# Design review: a nanobody against a Micromonospora flavin reductase

Target, the flavin reductase (possibly a single domain of it): MPRPHPGSTHVYSRPAWRCRTCGAPWPCQPAKLRLLGEYKKDRLALSMYLGTLLDVAVSEVPADSGENLLERFVSWARPPRRPRY

Starting nanobody (VHH): DVQLVESGGGLVQPGGSLRLSCAASGFTFSDYDMGWFRQAPGKEREFIGAIMWVGGSTYYAVSEKGRFTISRDNSKNTLYLQMNSLRPEDTAVYYCAAVYQPLGPPYSEKYYKYWGQGTLVTVSS

The two are predicted to dock like this:
Amino acid sequence: MPRPHPGSTHVYSRPAWRCRTCGAPWPCQPAKLRLLGEYKKDRLALSMYLGTLLDVAVSEVPADSGENLLERFVSWARPPRRPRY
Amino acid sequence: DVQLVESGGGLVQPGGSLRLSCAASGFTFSDYDMGWFRQAPGKEREFIGAIMWVGGSTYYAVSEKGRFTISRDNSKNTLYLQMNSLRPEDTAVYYCAAVYQPLGPPYSEKYYKYWGQGTLVTVSS
């Protein structure tokens, strides 16, 4: 699979939804930064994409994790309400 | 060894319908997001829509919503574009493209790794 993949790092695995590079729950911080940068002109599109992934992850991430998947997958991508310093 | 081969193009009258196919090989088709693009002569390549690996989720260019439908059949490794109510301005070479887990928007062609050679659609009386 390495040749068909675009040498991407910090992509997710399924069904675990962990980063294939660092092992953290996906999206990891590097993935979030990349996504924010690539979608900086279209945060609605980013939210829609992440929402589509959330729909899959709800059925795959163990329910006993106690984790708020909406916050994990989507809420971090909202436009800041005030400028970051 | 990756191949994307479009087919189904041809001459069609205004108001007609056409279904394009894109046969894929050399990668695990069900893991890839797929997109359709087109390029009219003398114009830049234009995003039509994309279908995600997940559950038939689709994303269309605003101008194409309602006339075109993207679908996929993972058992046949084939991507489809159903085009209805065709107009002369739909005349173009149509391309399919594939990407694994893009970290960018589906309407940007730069994220798509693999491309077909295209199939010509001509809409004319």

The site combines helical surface, including target E38, Y39, Y49 and T52, with loop residues such as V11, Y12 and D42. The binder's CDR3 reaches from target Y12 to D42, while CDR2 covers the helix around target T52 and V56. Numbering is sequential along each chain and follows no antibody scheme. All structures and binding outcomes here are computer predictions, not measurements.

## CDR3 and the surface around target Y12 and Y39

With Q101->F in the binder, predicted affinity decreases. Q101 lies against target V11 and Y12 and hydrogen bonds to the Y12 backbone. A phenyl ring cannot make that bond, which may be why the variant has no reliable placement.

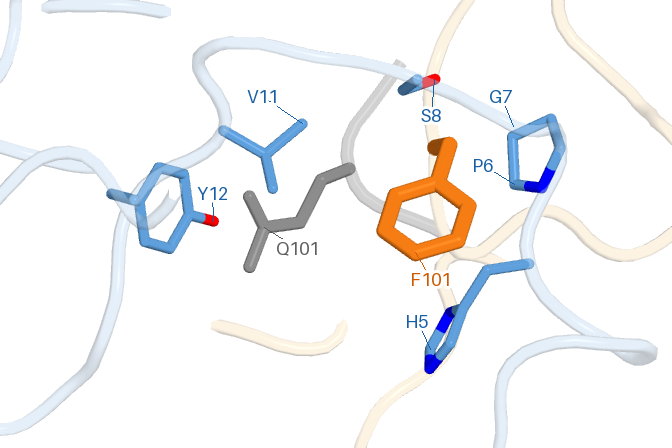
Q101->F overlaid on the earlier pose near target V11 and Y12, with the old side chain gray, the new one orange and target residues blue. Each close-up shows one of several predicted models, with close polar atoms joined by dashes; the text counts only contacts that most of the models share.

Pairing G26->L in CDR1 with Y107->R gives a variant predicted to bind worse. G26 has no steady target contact, whereas Y107 touches and hydrogen bonds to target D42. Arginine could in principle pair with that aspartate, but the pose is uncertain, and either mutation may be responsible.

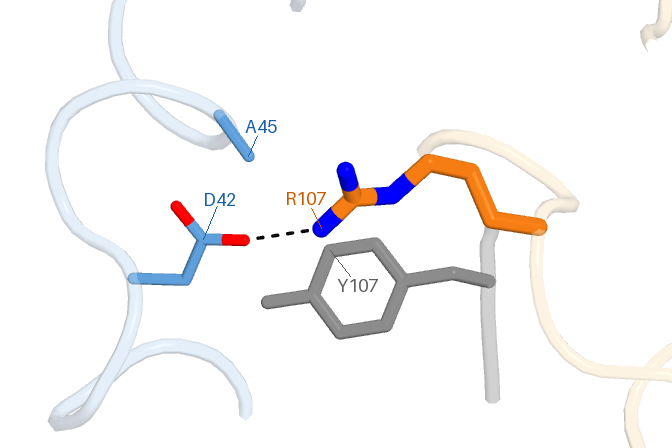
Y107->R beside target D42 and A45.

The modelled interface deteriorates with Q101->I and P105->V. They replace the amide that bonds to the target Y12 backbone and the proline resting on target E38 and Y39. Two beta-branched residues may also strain the loop, and no dependable pose emerges.

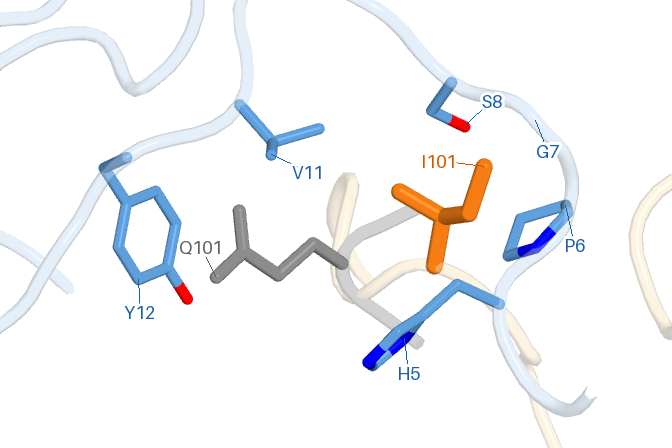
Q101->I overlaid on the earlier pose near target V11 and Y12.

L103->I leaves predicted affinity about the same and is not kept. Isoleucine retains leucine's contact with target R34 but loses target L35, and the salt bridge from binder K110 to target E38 disappears. Neither lost contact therefore seems essential.

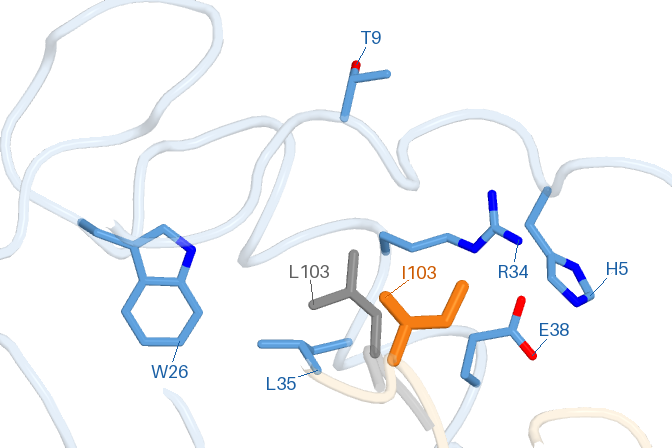
L103->I among target R34, L35 and E38.

For P105->Y with Y107->N, predicted affinity decreases. A large ring replaces the compact proline at target E38 and Y39, and asparagine may be too short to reach target D42. Without a trustworthy pose, both explanations are tentative.

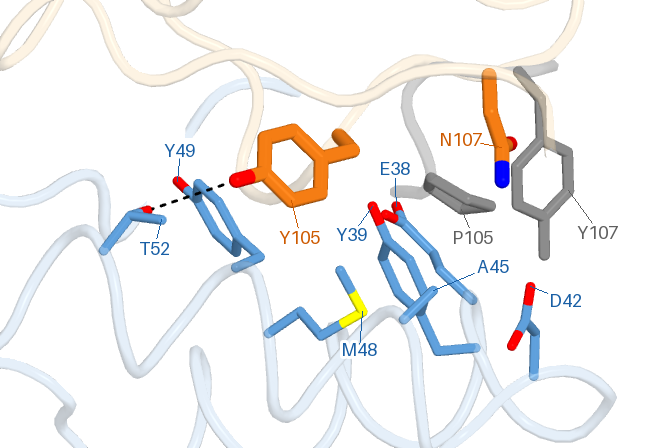
P105->Y and Y107->N near target E38, Y39 and D42.

The variant carrying Q101->P and Y107->N is predicted to bind worse. It replaces the side chains that hydrogen bond to target Y12 and D42, and proline also restricts the backbone. Its position on the target is unresolved.

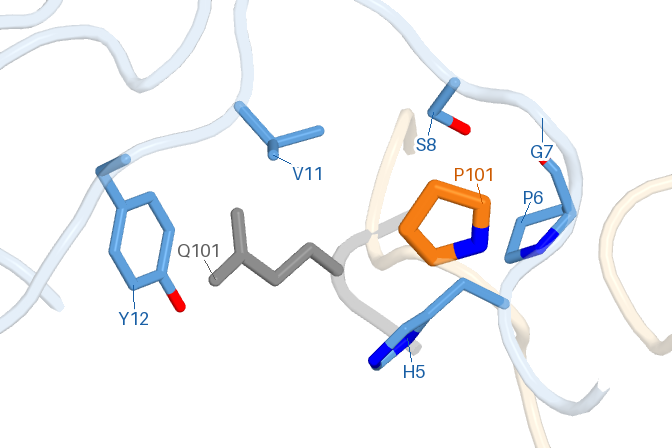
Q101->P overlaid on the earlier pose beside target V11 and Y12.

When L103->F accompanies P105->F, the modelled interface deteriorates. The original residues fit against target R34, L35, E38 and Y39. Two aromatic rings may be too bulky for this helical surface, and the variant finds no convincing fit.

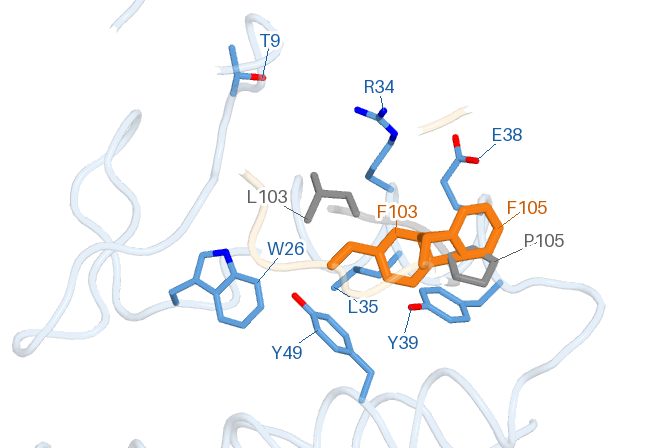
L103->F and P105->F overlaid on the earlier pose at target R34, L35, E38 and Y39.

P105->L alone decreases predicted affinity. Leucine could offer target E38 and Y39 a nonpolar surface as proline does, yet the pose becomes unreliable. This suggests that proline's compact shape or its backbone constraint matters.

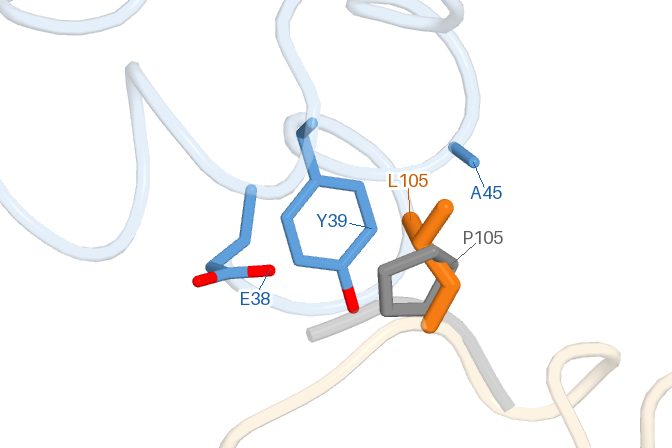
P105->L overlaid on the earlier pose near target E38, Y39 and A45.

Combining P105->V with P106->Y yields a variant predicted to bind worse, so the starting sequence remains the best design so far. P105 sits against target E38 and Y39, while P106 only grazes Y39. The variant cannot be placed with confidence, and losing P105 may be enough to explain that.

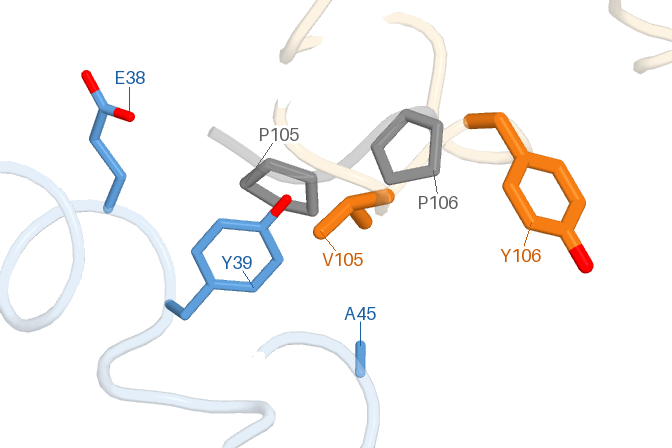
P105->V and P106->Y beside target E38, Y39 and A45.

With P106->L, predicted affinity increases, and the mutation is carried forward. Proline's marginal contact with target Y39 gives way to a leucine with no steady partner. The contacts do not explain the gain, though a change in loop flexibility might.

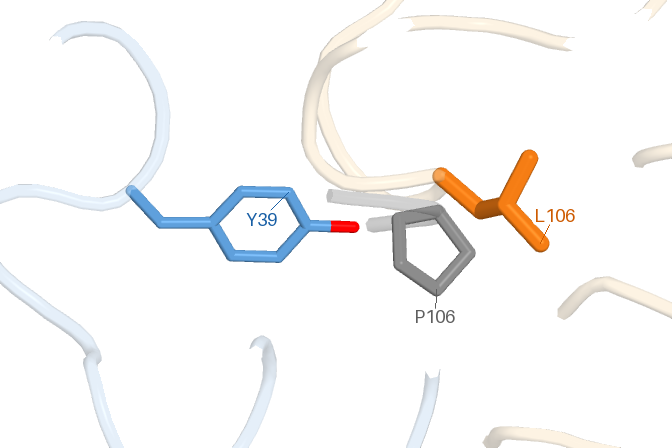
P106->L near target Y39.

On this background, L103->N makes the modelled interface deteriorate sharply. Leucine lies against target R34, whereas the asparagine variant has no credible pose. Since isoleucine is tolerated, the position probably needs a nonpolar side chain, perhaps to cover the arginine's hydrocarbon stem.

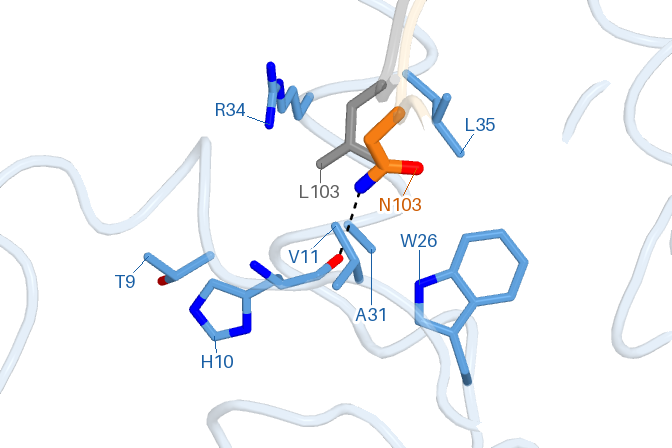
L103->N among target T9, W26, R34 and L35.

S108->R together with K113->Q is predicted to bind better, and both join the best design so far. Position 108 has no steady contact before or after, while Q113 gains one with target H5 that lysine lacks. Removing a positive charge near target R3 may help, but neither mutation is tested alone.

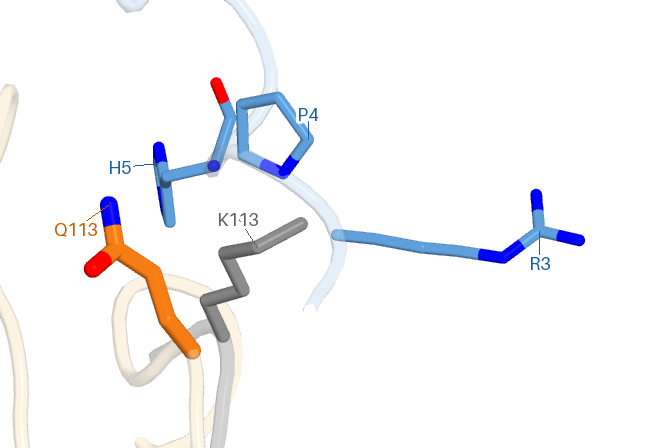
K113->Q beside target R3, P4 and H5.

## CDR2 and the helix around target T52

The modelled interface improves with V54->T, which is kept. Valine touches target V56, and threonine touches both V56 and T52. Binder S57 gains a hydrogen bond to target T52, although binder Q113 largely slips off target H5. Threonine keeps valine's branched shape while adding a hydroxyl, which plausibly suits this partly polar patch.

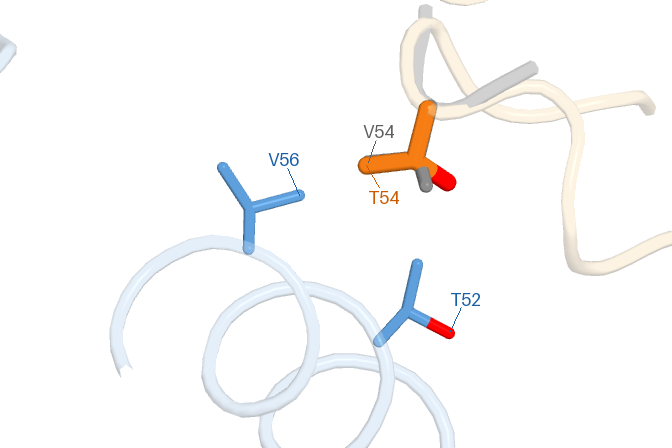
V54->T against target T52 and V56.

Predicted affinity decreases steeply with W53->L. The tryptophan hydrogen bonds to target Y12 and lies across target Y12, R14, L53 and V56, bridging loop and helix. Leucine has neither that breadth nor a side-chain donor, a likely reason why no reliable pose remains.

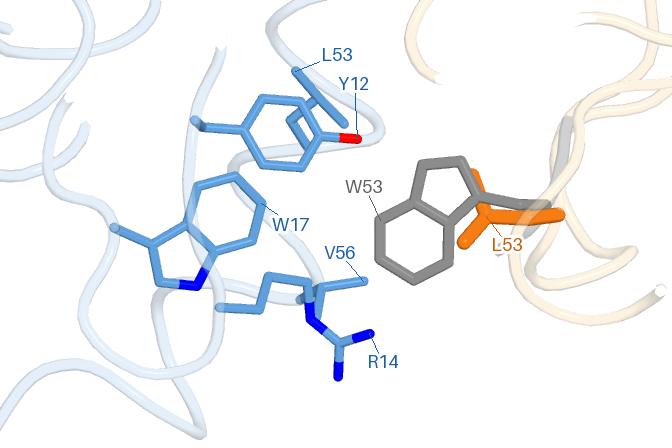
W53->L overlaid on the earlier pose among target Y12, R14, L53 and V56.

A variant with M52->N and Q113->E is predicted to bind far worse. Binder M52 rests on target Y49 and T52, but the variant adopts a different pose in which asparagine only brushes target L44. Position 113 loses its faint contact with target H5.

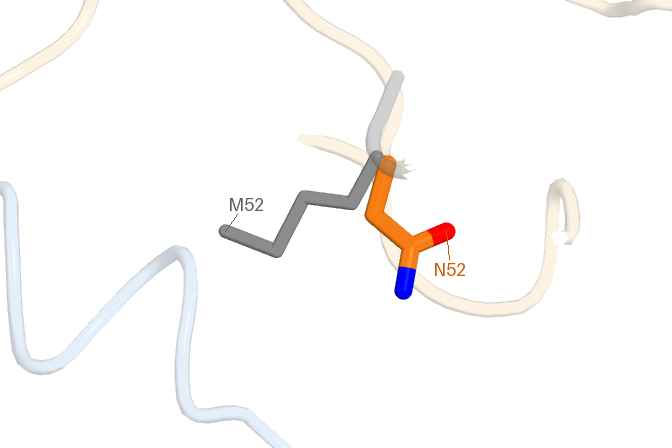
M52->N with the old binder overlaid on the new pose, where no target residue is close enough to be drawn.

M52->S by itself causes a large decrease in predicted affinity. Again the pose changes, trading contact with target Y49 and T52 for a glancing touch on target L44. Both polar replacements point to a need for nonpolar packing at binder position 52.

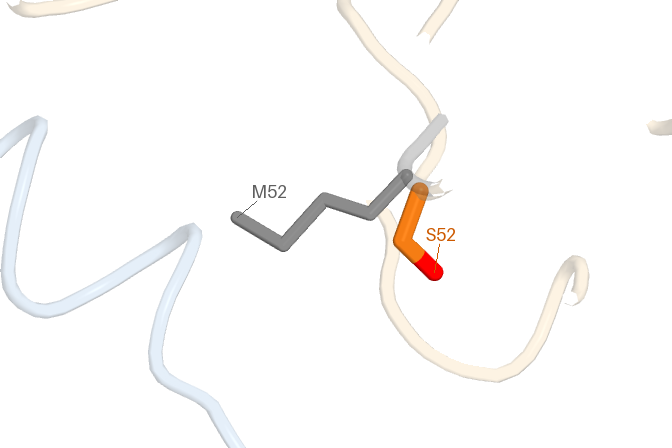
M52->S with the old binder overlaid on the new pose and no target residue near enough to show.

## The target's N-terminal loop and helical face

With Q101->D and L103->N, the modelled interface deteriorates severely. In the best design so far, Q101 engages target H5, V11 and Y12, while L103 touches target H5, T9 and R34 and bonds to R34 through its backbone. The variant has no dependable placement. L103->N is already very costly alone, so the share due to the shorter, charged aspartate is unknown.

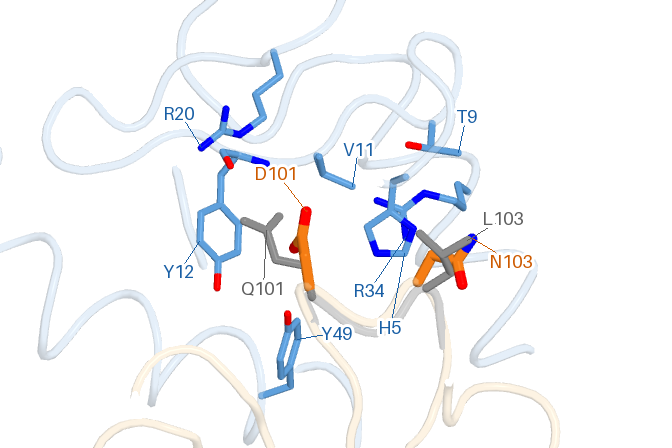
Q101->D and L103->N overlaid on the earlier pose near target H5, T9, V11, Y12 and R34.

After S57->Q, the nanobody is predicted to bind worse. Glutamine still touches target T52 but loses serine's hydrogen bond to it. Binder M52 gains contact with target L53, while binder Y59, P102 and L103 lose theirs with target M48, Y49 and H5, respectively. The longer side chain may nudge the whole interface.

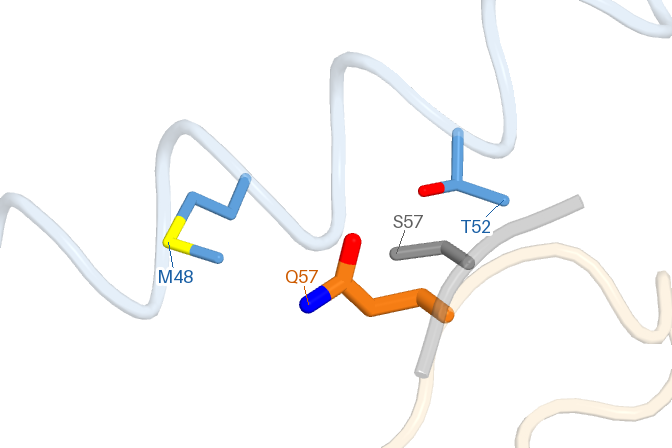
S57->Q beside target M48 and T52.

Predicted affinity increases with M52->V and Y59->L, and both are retained. Valine preserves methionine's contacts with target Y49 and T52, while L59 gives up tyrosine's contact with target M48. Binder D33 now touches and hydrogen bonds to target Y49, and binder Y100 meets target P4, although binder S57 loses its bond to target T52. Smaller side chains may let the binder settle more favorably, but the two effects cannot be separated.

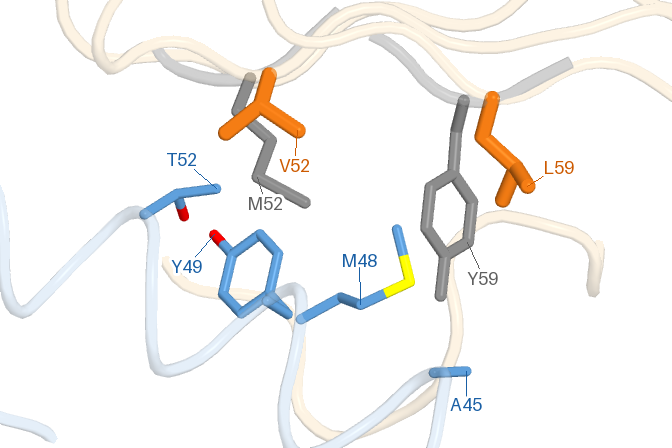
M52->V and Y59->L near target M48, Y49 and T52.

## The whole interface

The best design overall carries M52->V, V54->T, Y59->L, P106->L, S108->R and K113->Q. It is predicted to bind far better than the start, and its interface is modelled with confidence.

Final sequence: DVQLVESGGGLVQPGGSLRLSCAASGFTFSDYDMGWFRQAPGKEREFIGAIVWTGGSTLYAVSEKGRFTISRDNSKNTLYLQMNSLRPEDTAVYYCAAVYQPLGPLYREKYYQYWGQGTLVTVSS

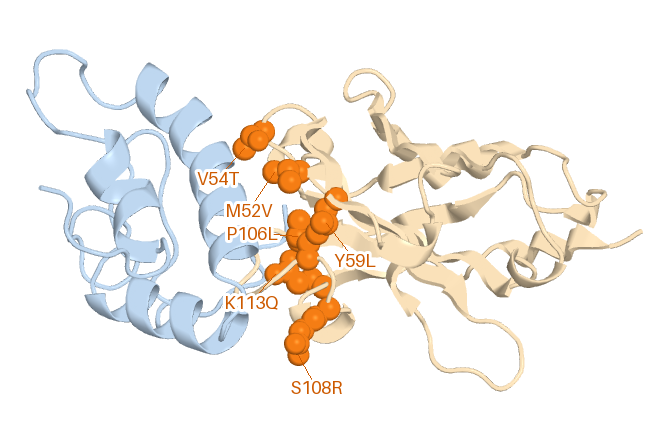
The final complex, with the target pale blue, the binder pale orange and side chains that differ from the start as orange spheres.

In CDR2, the predictions favor a nonpolar residue, valine or methionine, at position 52 against target Y49 and T52. They also favor the broad ring of W53 between the target's loop and helix, and threonine at 54. Serine is preferred to glutamine at 57, although its hydrogen bond appears dispensable.

In CDR3, they favor Q101 for its bond to the target Y12 backbone, an aliphatic residue at 103 against target R34, and P105 on target Y39. Leucine is preferred to proline at 106 and reaches target Y49 in the final model. Binder D33, Y107 and Y111 hydrogen bond to target Y49, D42 and E38, respectively, while binder F27, Y100, Q113 and Y114 hold the target's N-terminal segment at P2, P4 and H5. No variant isolates the contribution of these supporting residues.

The predictions argue most strongly against small polar residues at binder positions 52 and 103 and against shrinking W53. Every variant that replaces Q101, P105 or Y107 is also predicted to bind worse, though Y107 only ever changes alongside another residue. They favor keeping this core chemistry and refining the positions around it.